# Reading the interface of a Dim1 minibinder

Target sequence: MSYLLPHLHSGWAVDQAILAEEERLVVIRFGHDWDETCMQMDEVLASVAETIKNFAVIYLVDITEVPDFNTMYELYDPSTVMFFFRNKHIMIDLGTGNNNKINWAMKDKQEFIDIVETVYRGARKGRGLVIAPKDYSTKYRY

Starting binder sequence: MNPYQQMIHAEYKANLAKTAEEVAELLAKFEELKKEFIAENEGVTGGEAGEKVKLALKRIAFSREHIKEILAELQ

The target is a Dim1 family protein from flowering plants, and the binder is a 75-residue helical miniprotein. Binder helix 1 lies against target loop residues M72, Y73, E74, N100 and K101. Binder helix 3 runs from a target helix bearing W12, D15, Q16 and L19 to a target loop bearing N87 and K88.

None of these binders has been made or tested; all structures and binding effects are computed. Each variant is built from and compared with the parent sequence, meaning the best design so far.

## Helix 3 and the target helix

Q: True or false: L55M is predicted to make the design a weaker binder.

A: False; predicted binding barely shifts. On binder helix 3, methionine rests against target W12, D15, Q16 and L19, just as leucine does. Both are medium-sized nonpolar side chains, which probably makes them interchangeable here. The parent sequence stays.

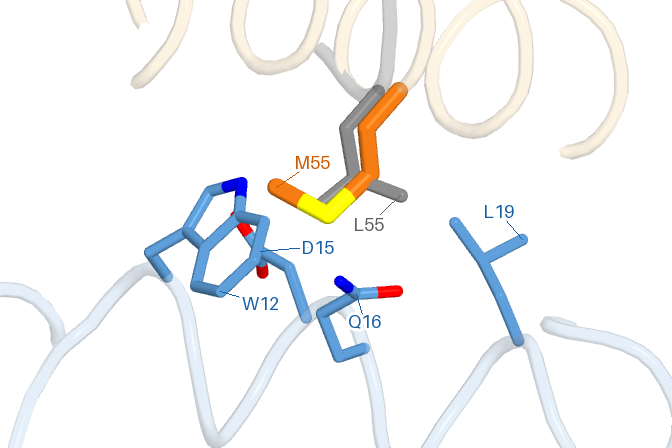
L55M beside target W12, D15, Q16 and L19, with the old side chain gray, the new one orange and target residues blue. Each close-up shows one of several predicted models, with close polar atoms joined by dashes; the text follows the consensus of the predictions, so the two can differ.

Q: Do H9K and R59Y together reduce the binder's predicted affinity?

A: Yes, greatly, so neither is kept. In the parent sequence, H9 on helix 1 touches target M72 and hydrogen-bonds to target E74. R59 on helix 3 forms a salt bridge with target D15 and hydrogen bonds with target Y73 and N87. Tyrosine cannot supply that positive charge, but the variant has no reliable bound structure, and either edit could be responsible.

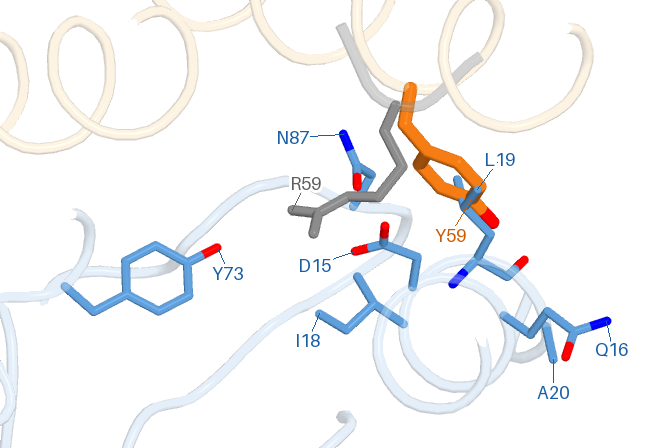
R59Y, with the variant overlaid on the parent's pose, near target D15, L19, Y73 and N87.

Q: Do K58L and F62T raise, lower or preserve predicted binding?

A: They raise it, and both enter the parent sequence. On helix 3, K58 only grazes target L19, whereas leucine settles against it and its backbone hydrogen-bonds to target N87. Threonine gives up F62's contact with target L19 but hydrogen-bonds to target N87 and touches target K88. Matching nonpolar with nonpolar and polar with polar may explain the gain, though the edits' shares are unknown.

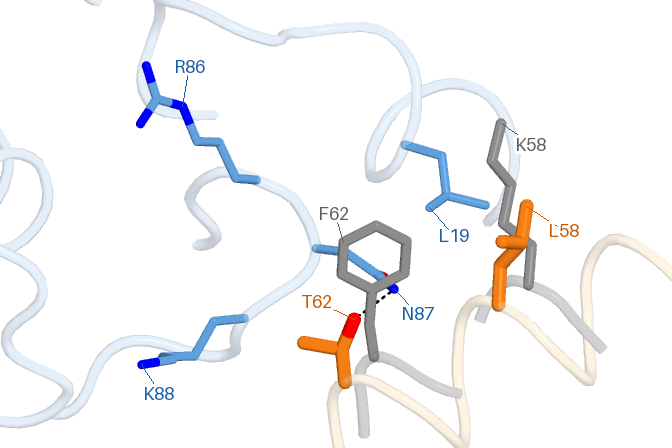
F62T and K58L beside target L19, N87 and K88.

## Across helices 1 and 3

Q: True or false: Q5H with E51Y would cost the binder some predicted binding.

A: True, and the pair is dropped. Q5 on helix 1 hydrogen-bonds to the backbone of target D68; histidine touches target D68 and M72 without that bond. On helix 3, tyrosine exchanges E51's contact with target W12 for a hydrogen bond to target Q16. Either exchange could account for the decline.

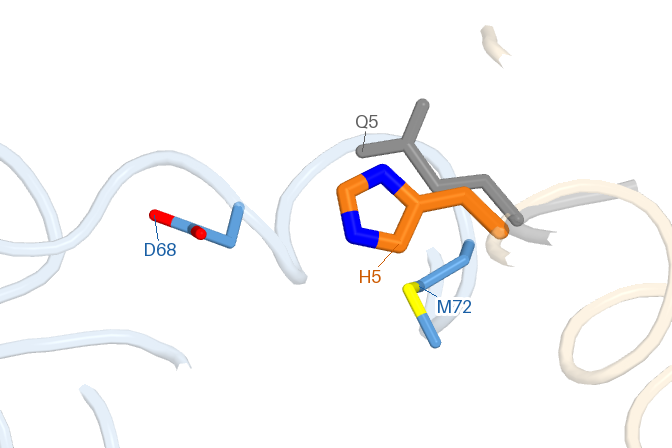
Q5H beside target D68 and M72.

Q: True or false: L55I makes the design a weaker binder in the model.

A: False; modelled binding hardly moves, and the parent sequence stands. Isoleucine keeps leucine's contacts with target D15, Q16 and L19 but loses target W12. This position seems to tolerate several nonpolar shapes.

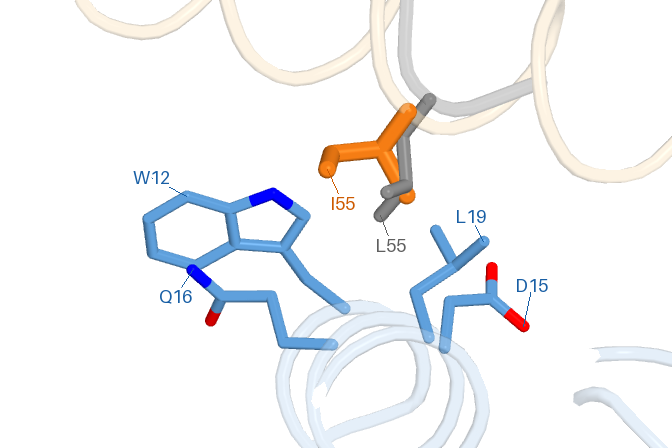
L55I beside target W12, D15, Q16 and L19.

Q: Do M1W and Y12M reduce the computed affinity?

A: Yes, sharply, and both are discarded. At the binder's N-terminus, tryptophan touches target T71 and M72 as methionine does. On helix 1, Y12 hydrogen-bonds to target K101 and the backbone of target Y73, and also touches target E74 and H89. Methionine loses all of that, retaining only packing on target Y73 and N100 and a backbone bond to the latter. Binder Y4, L16 and L58 lose contacts too. Removing the ring and hydroxyl is a plausible cause, although M1W may contribute.

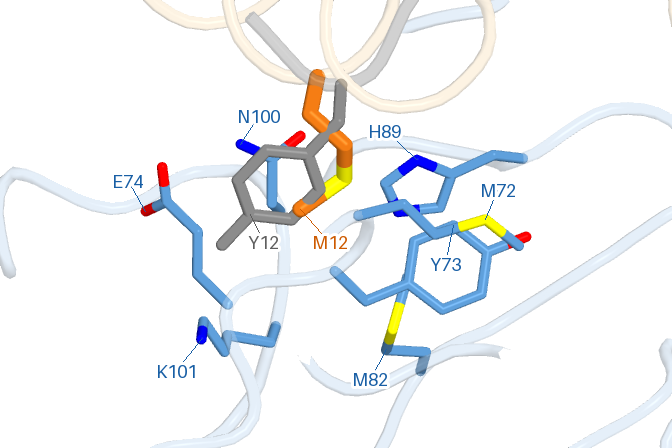
Y12M among target Y73, E74, H89, N100 and K101.

Q: Indicate whether L55M with I70Y raises, lowers or preserves predicted binding.

A: It raises it, and both edits are carried forward. M55 repeats leucine's contacts. Farther along helix 3, I70 has no lasting target contact, while the longer tyrosine reaches target M91. Binder H66 also gains target G128, though binder Y4, L16 and L58 each lose an interaction. Since L55M alone is neutral in an earlier parent sequence, the aromatic ring against methionine is the likelier source of the gain.

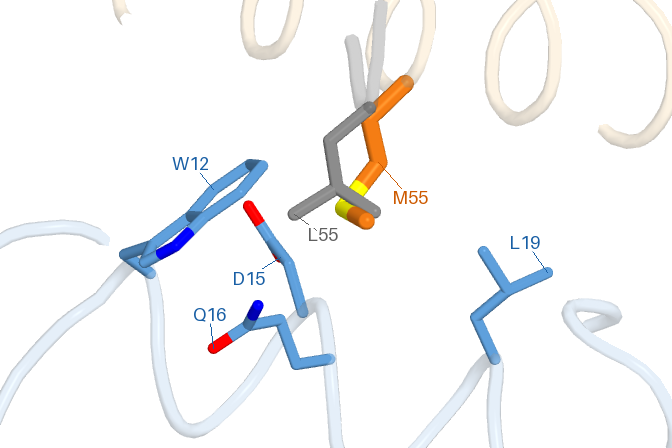
L55M beside target W12, D15, Q16 and L19.

## Helix 2 and the loop-facing residues

Q: True or false: E25P with K29R is expected to cost the binder some binding.

A: False; it is expected to gain binding, and the parent sequence takes both edits. These helix 2 positions have no persistent contact with the target before or after, so contacts do not explain the result.

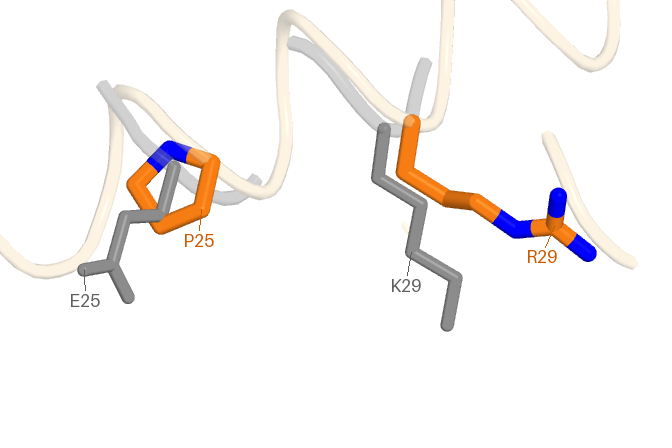
E25P and K29R, with no target residue close enough to draw.

Q: True or false: H9N with Y12F yields a weaker predicted binder.

A: True, far weaker, so the pair is left behind. Asparagine keeps H9's hydrogen bond to target E74 and adds one to the backbone of target M72. Phenylalanine touches more target residues than Y12, including M82 and H89, but loses the side-chain hydrogen bonds that Y12 now makes to target N98 and K101. Extra packing may be a poor substitute for the hydroxyl, though Y12F is not tested alone.

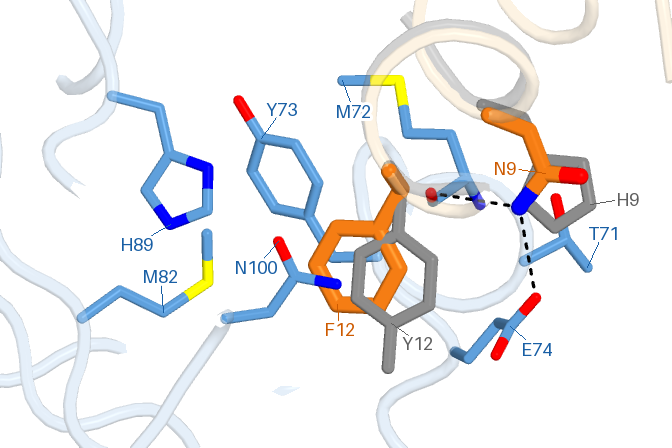
Y12F and H9N near target M72, Y73, E74, H89 and N100.

Q: Do R59E and T62N reduce the modelled affinity?

A: Yes, severely, and neither is adopted. In the parent sequence, R59 hydrogen-bonds to target Y73 and T62 leans on target K88. The variant has no dependable placement on the target. Glutamate might be repelled by nearby target D15, and both replacements tried at 59 remove a positive charge, but each comes with a second edit.

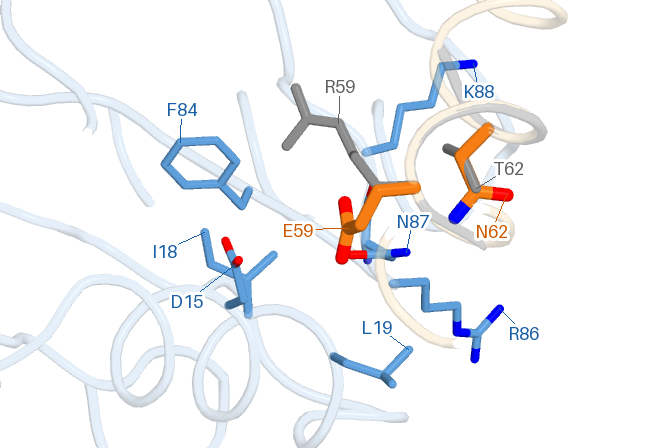
R59E and T62N, with the variant overlaid on the parent's pose, near target D15, L19, N87 and K88.

## The N-terminal region and its companions

Q: Does P3L raise, lower or preserve computed binding?

A: It raises it, and L3 joins the parent sequence. Neither residue holds a contact with the target from this spot at the start of helix 1. An effect on the binder's own helix is conceivable, but the contacts offer no explanation.

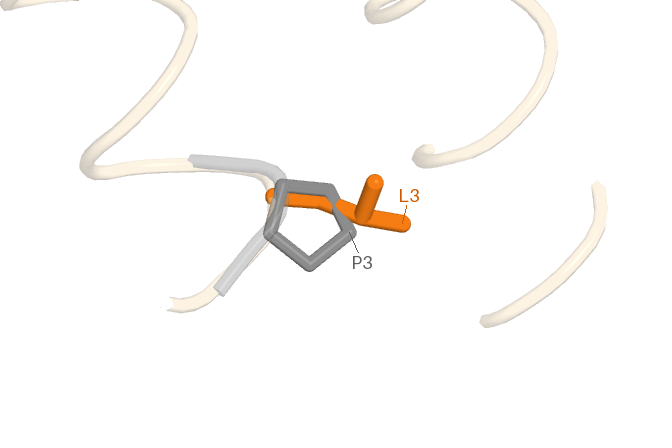
P3L, with no target residue close enough to draw.

Q: True or false: M1Y with T62S would cost the binder predicted binding.

A: True, a great deal of it, and the parent sequence is unchanged. Tyrosine keeps M1's contact with target T71 but loses target M72. Serine, lacking threonine's methyl group, merely brushes target K88 and N87. Packing thins at both sites, and either could matter.

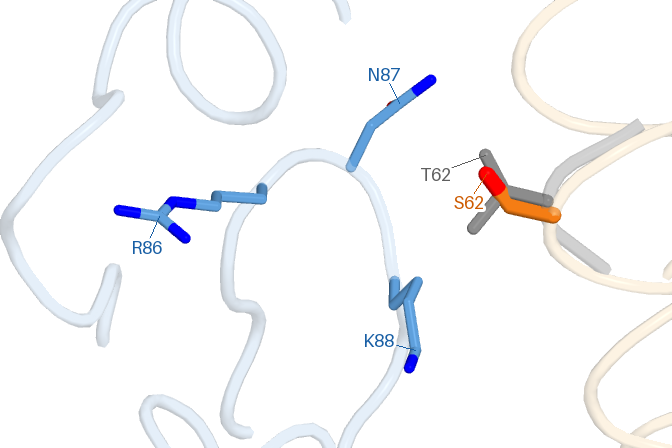
T62S beside target R86, N87 and K88.

Q: True or false: Q5R with Y12F is modelled as a weaker binder.

A: True, by a wide margin, so both are set aside. Arginine preserves Q5's hydrogen bond to the backbone of target D68, while binder M1 loses target M72. Phenylalanine keeps Y12's packing but again lacks its hydrogen bonds to target N98 and K101. A large drop with two different companion edits strengthens the case for the hydroxyl without proving it.

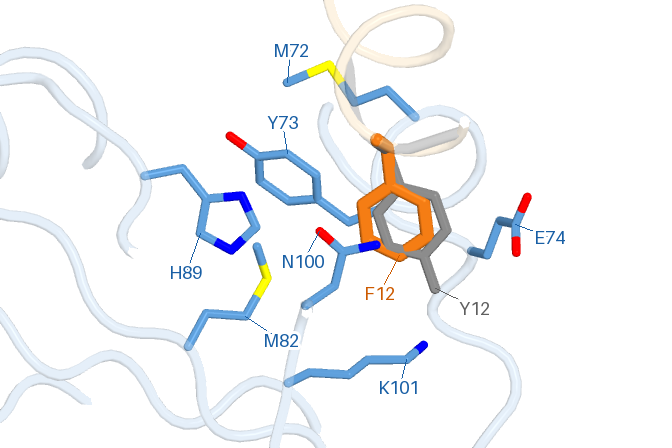
Y12F among target Y73, E74, N100 and K101.

Q: Do Q5M and L58F reduce the expected affinity?

A: Yes, steeply, and neither is retained. Methionine lacks the amide with which Q5 bonds to target D68. Phenylalanine adds bulk where L58 now only skims target L19 and N87. With no trustworthy bound structure for the variant, both explanations remain guesses.

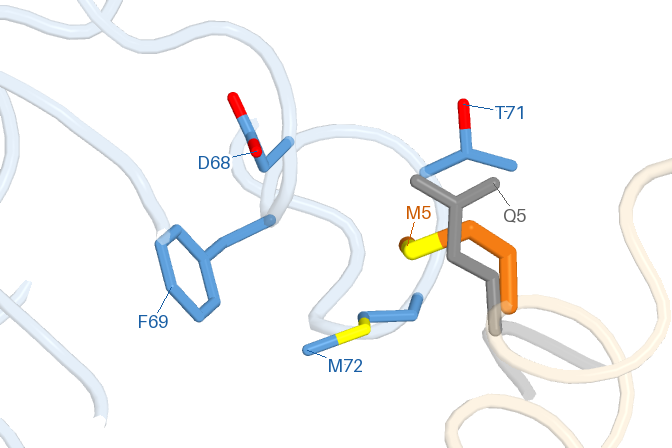
Q5M, with the variant overlaid on the parent's pose, near target D68, T71 and M72.

## Charged residues and the interface core

Q: Indicate whether E51D raises, lowers or preserves predicted binding.

A: It preserves it, and the parent sequence keeps E51. Both acids barely reach target W12 from helix 3, so shortening the side chain probably gives up little.

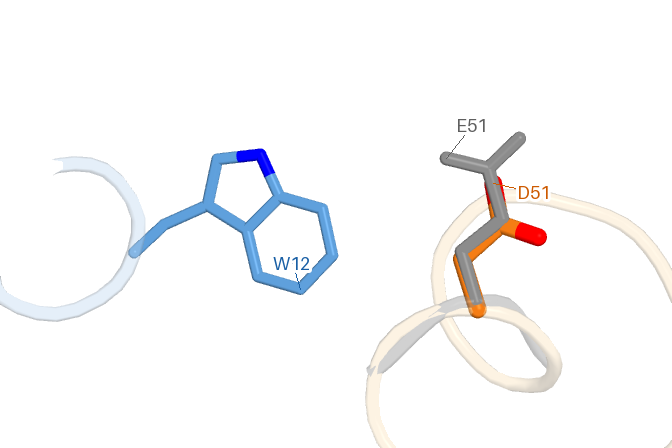
E51D beside target W12.

Q: True or false: I8D with Y12R would cost the binder binding in the model.

A: True; the modelled loss is large, and the pair is rejected. On helix 1, I8 nestles against target M72 and Y73, a surface poorly suited to a charged aspartate. Arginine removes Y12's ring and may bring a positive charge near target K101. These are inferences, since the variant cannot be placed with confidence.

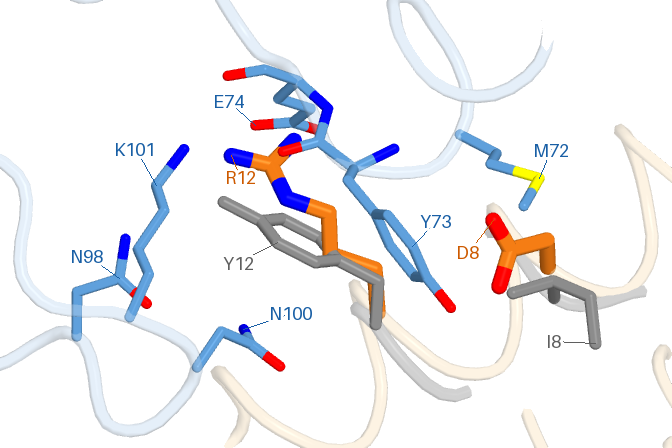
Y12R and I8D, with the variant overlaid on the parent's pose, near target M72, Y73, E74 and K101.

Q: True or false: E69L is predicted to weaken the binder's hold on the target.

A: True, and E69 stays. On helix 3, glutamate forms a salt bridge with target K88; leucine touches target G128 instead, and binder T62 gains a hydrogen bond to the backbone of target N87. The new contacts apparently do not repay the lost charge pair.

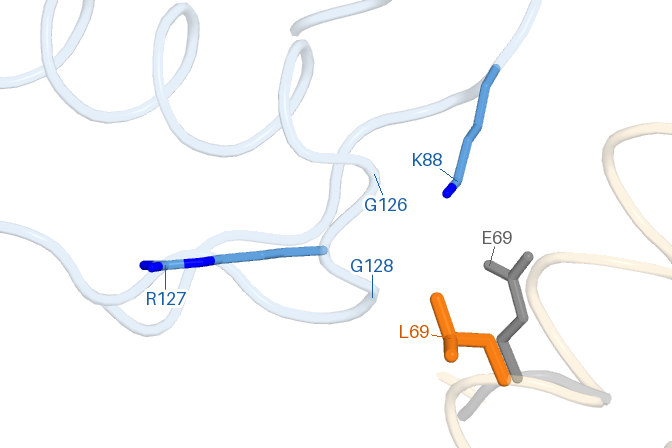
E69L near target K88, G126, R127 and G128.

## The whole interface

The best design carries P3L, E25P, K29R, L55M, K58L, F62T and I70Y. It is predicted to bind far better than the start, with a confidently modelled interface.

Final binder sequence: MNLYQQMIHAEYKANLAKTAEEVAPLLARFEELKKEFIAENEGVTGGEAGEKVKMALLRIATSREHIKEYLAELQ

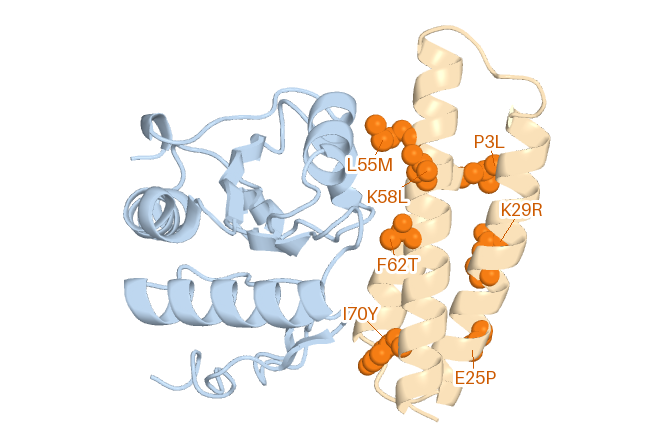
The final complex, with the target pale blue, the binder pale orange and side chains that differ from the start as orange spheres.

On binder helix 1, the predictions favor tyrosine at 12, its ring against target Y73 and E74 and its hydroxyl available to target N98 and K101. Around it, they favor keeping nonpolar M1 and I8 against target M72, with Q5 and H9 bonding to target D68 and E74.

On binder helix 3, they favor a medium nonpolar residue at 55, leucine at 58 paired with threonine at 62, arginine at 59, glutamate at 69 opposite target K88, and tyrosine at 70 against target M91. Binder L3, P25 and R29 are also favored, for reasons the contacts do not reveal.

The predictions argue against trading the salt bridge at binder position 69 for nonpolar packing. They also discourage replacing binder Y12, R59 or Q5, placing a charge at 8 or a ring at 1, and swapping T62 for serine or asparagine, though these warnings all come from paired edits.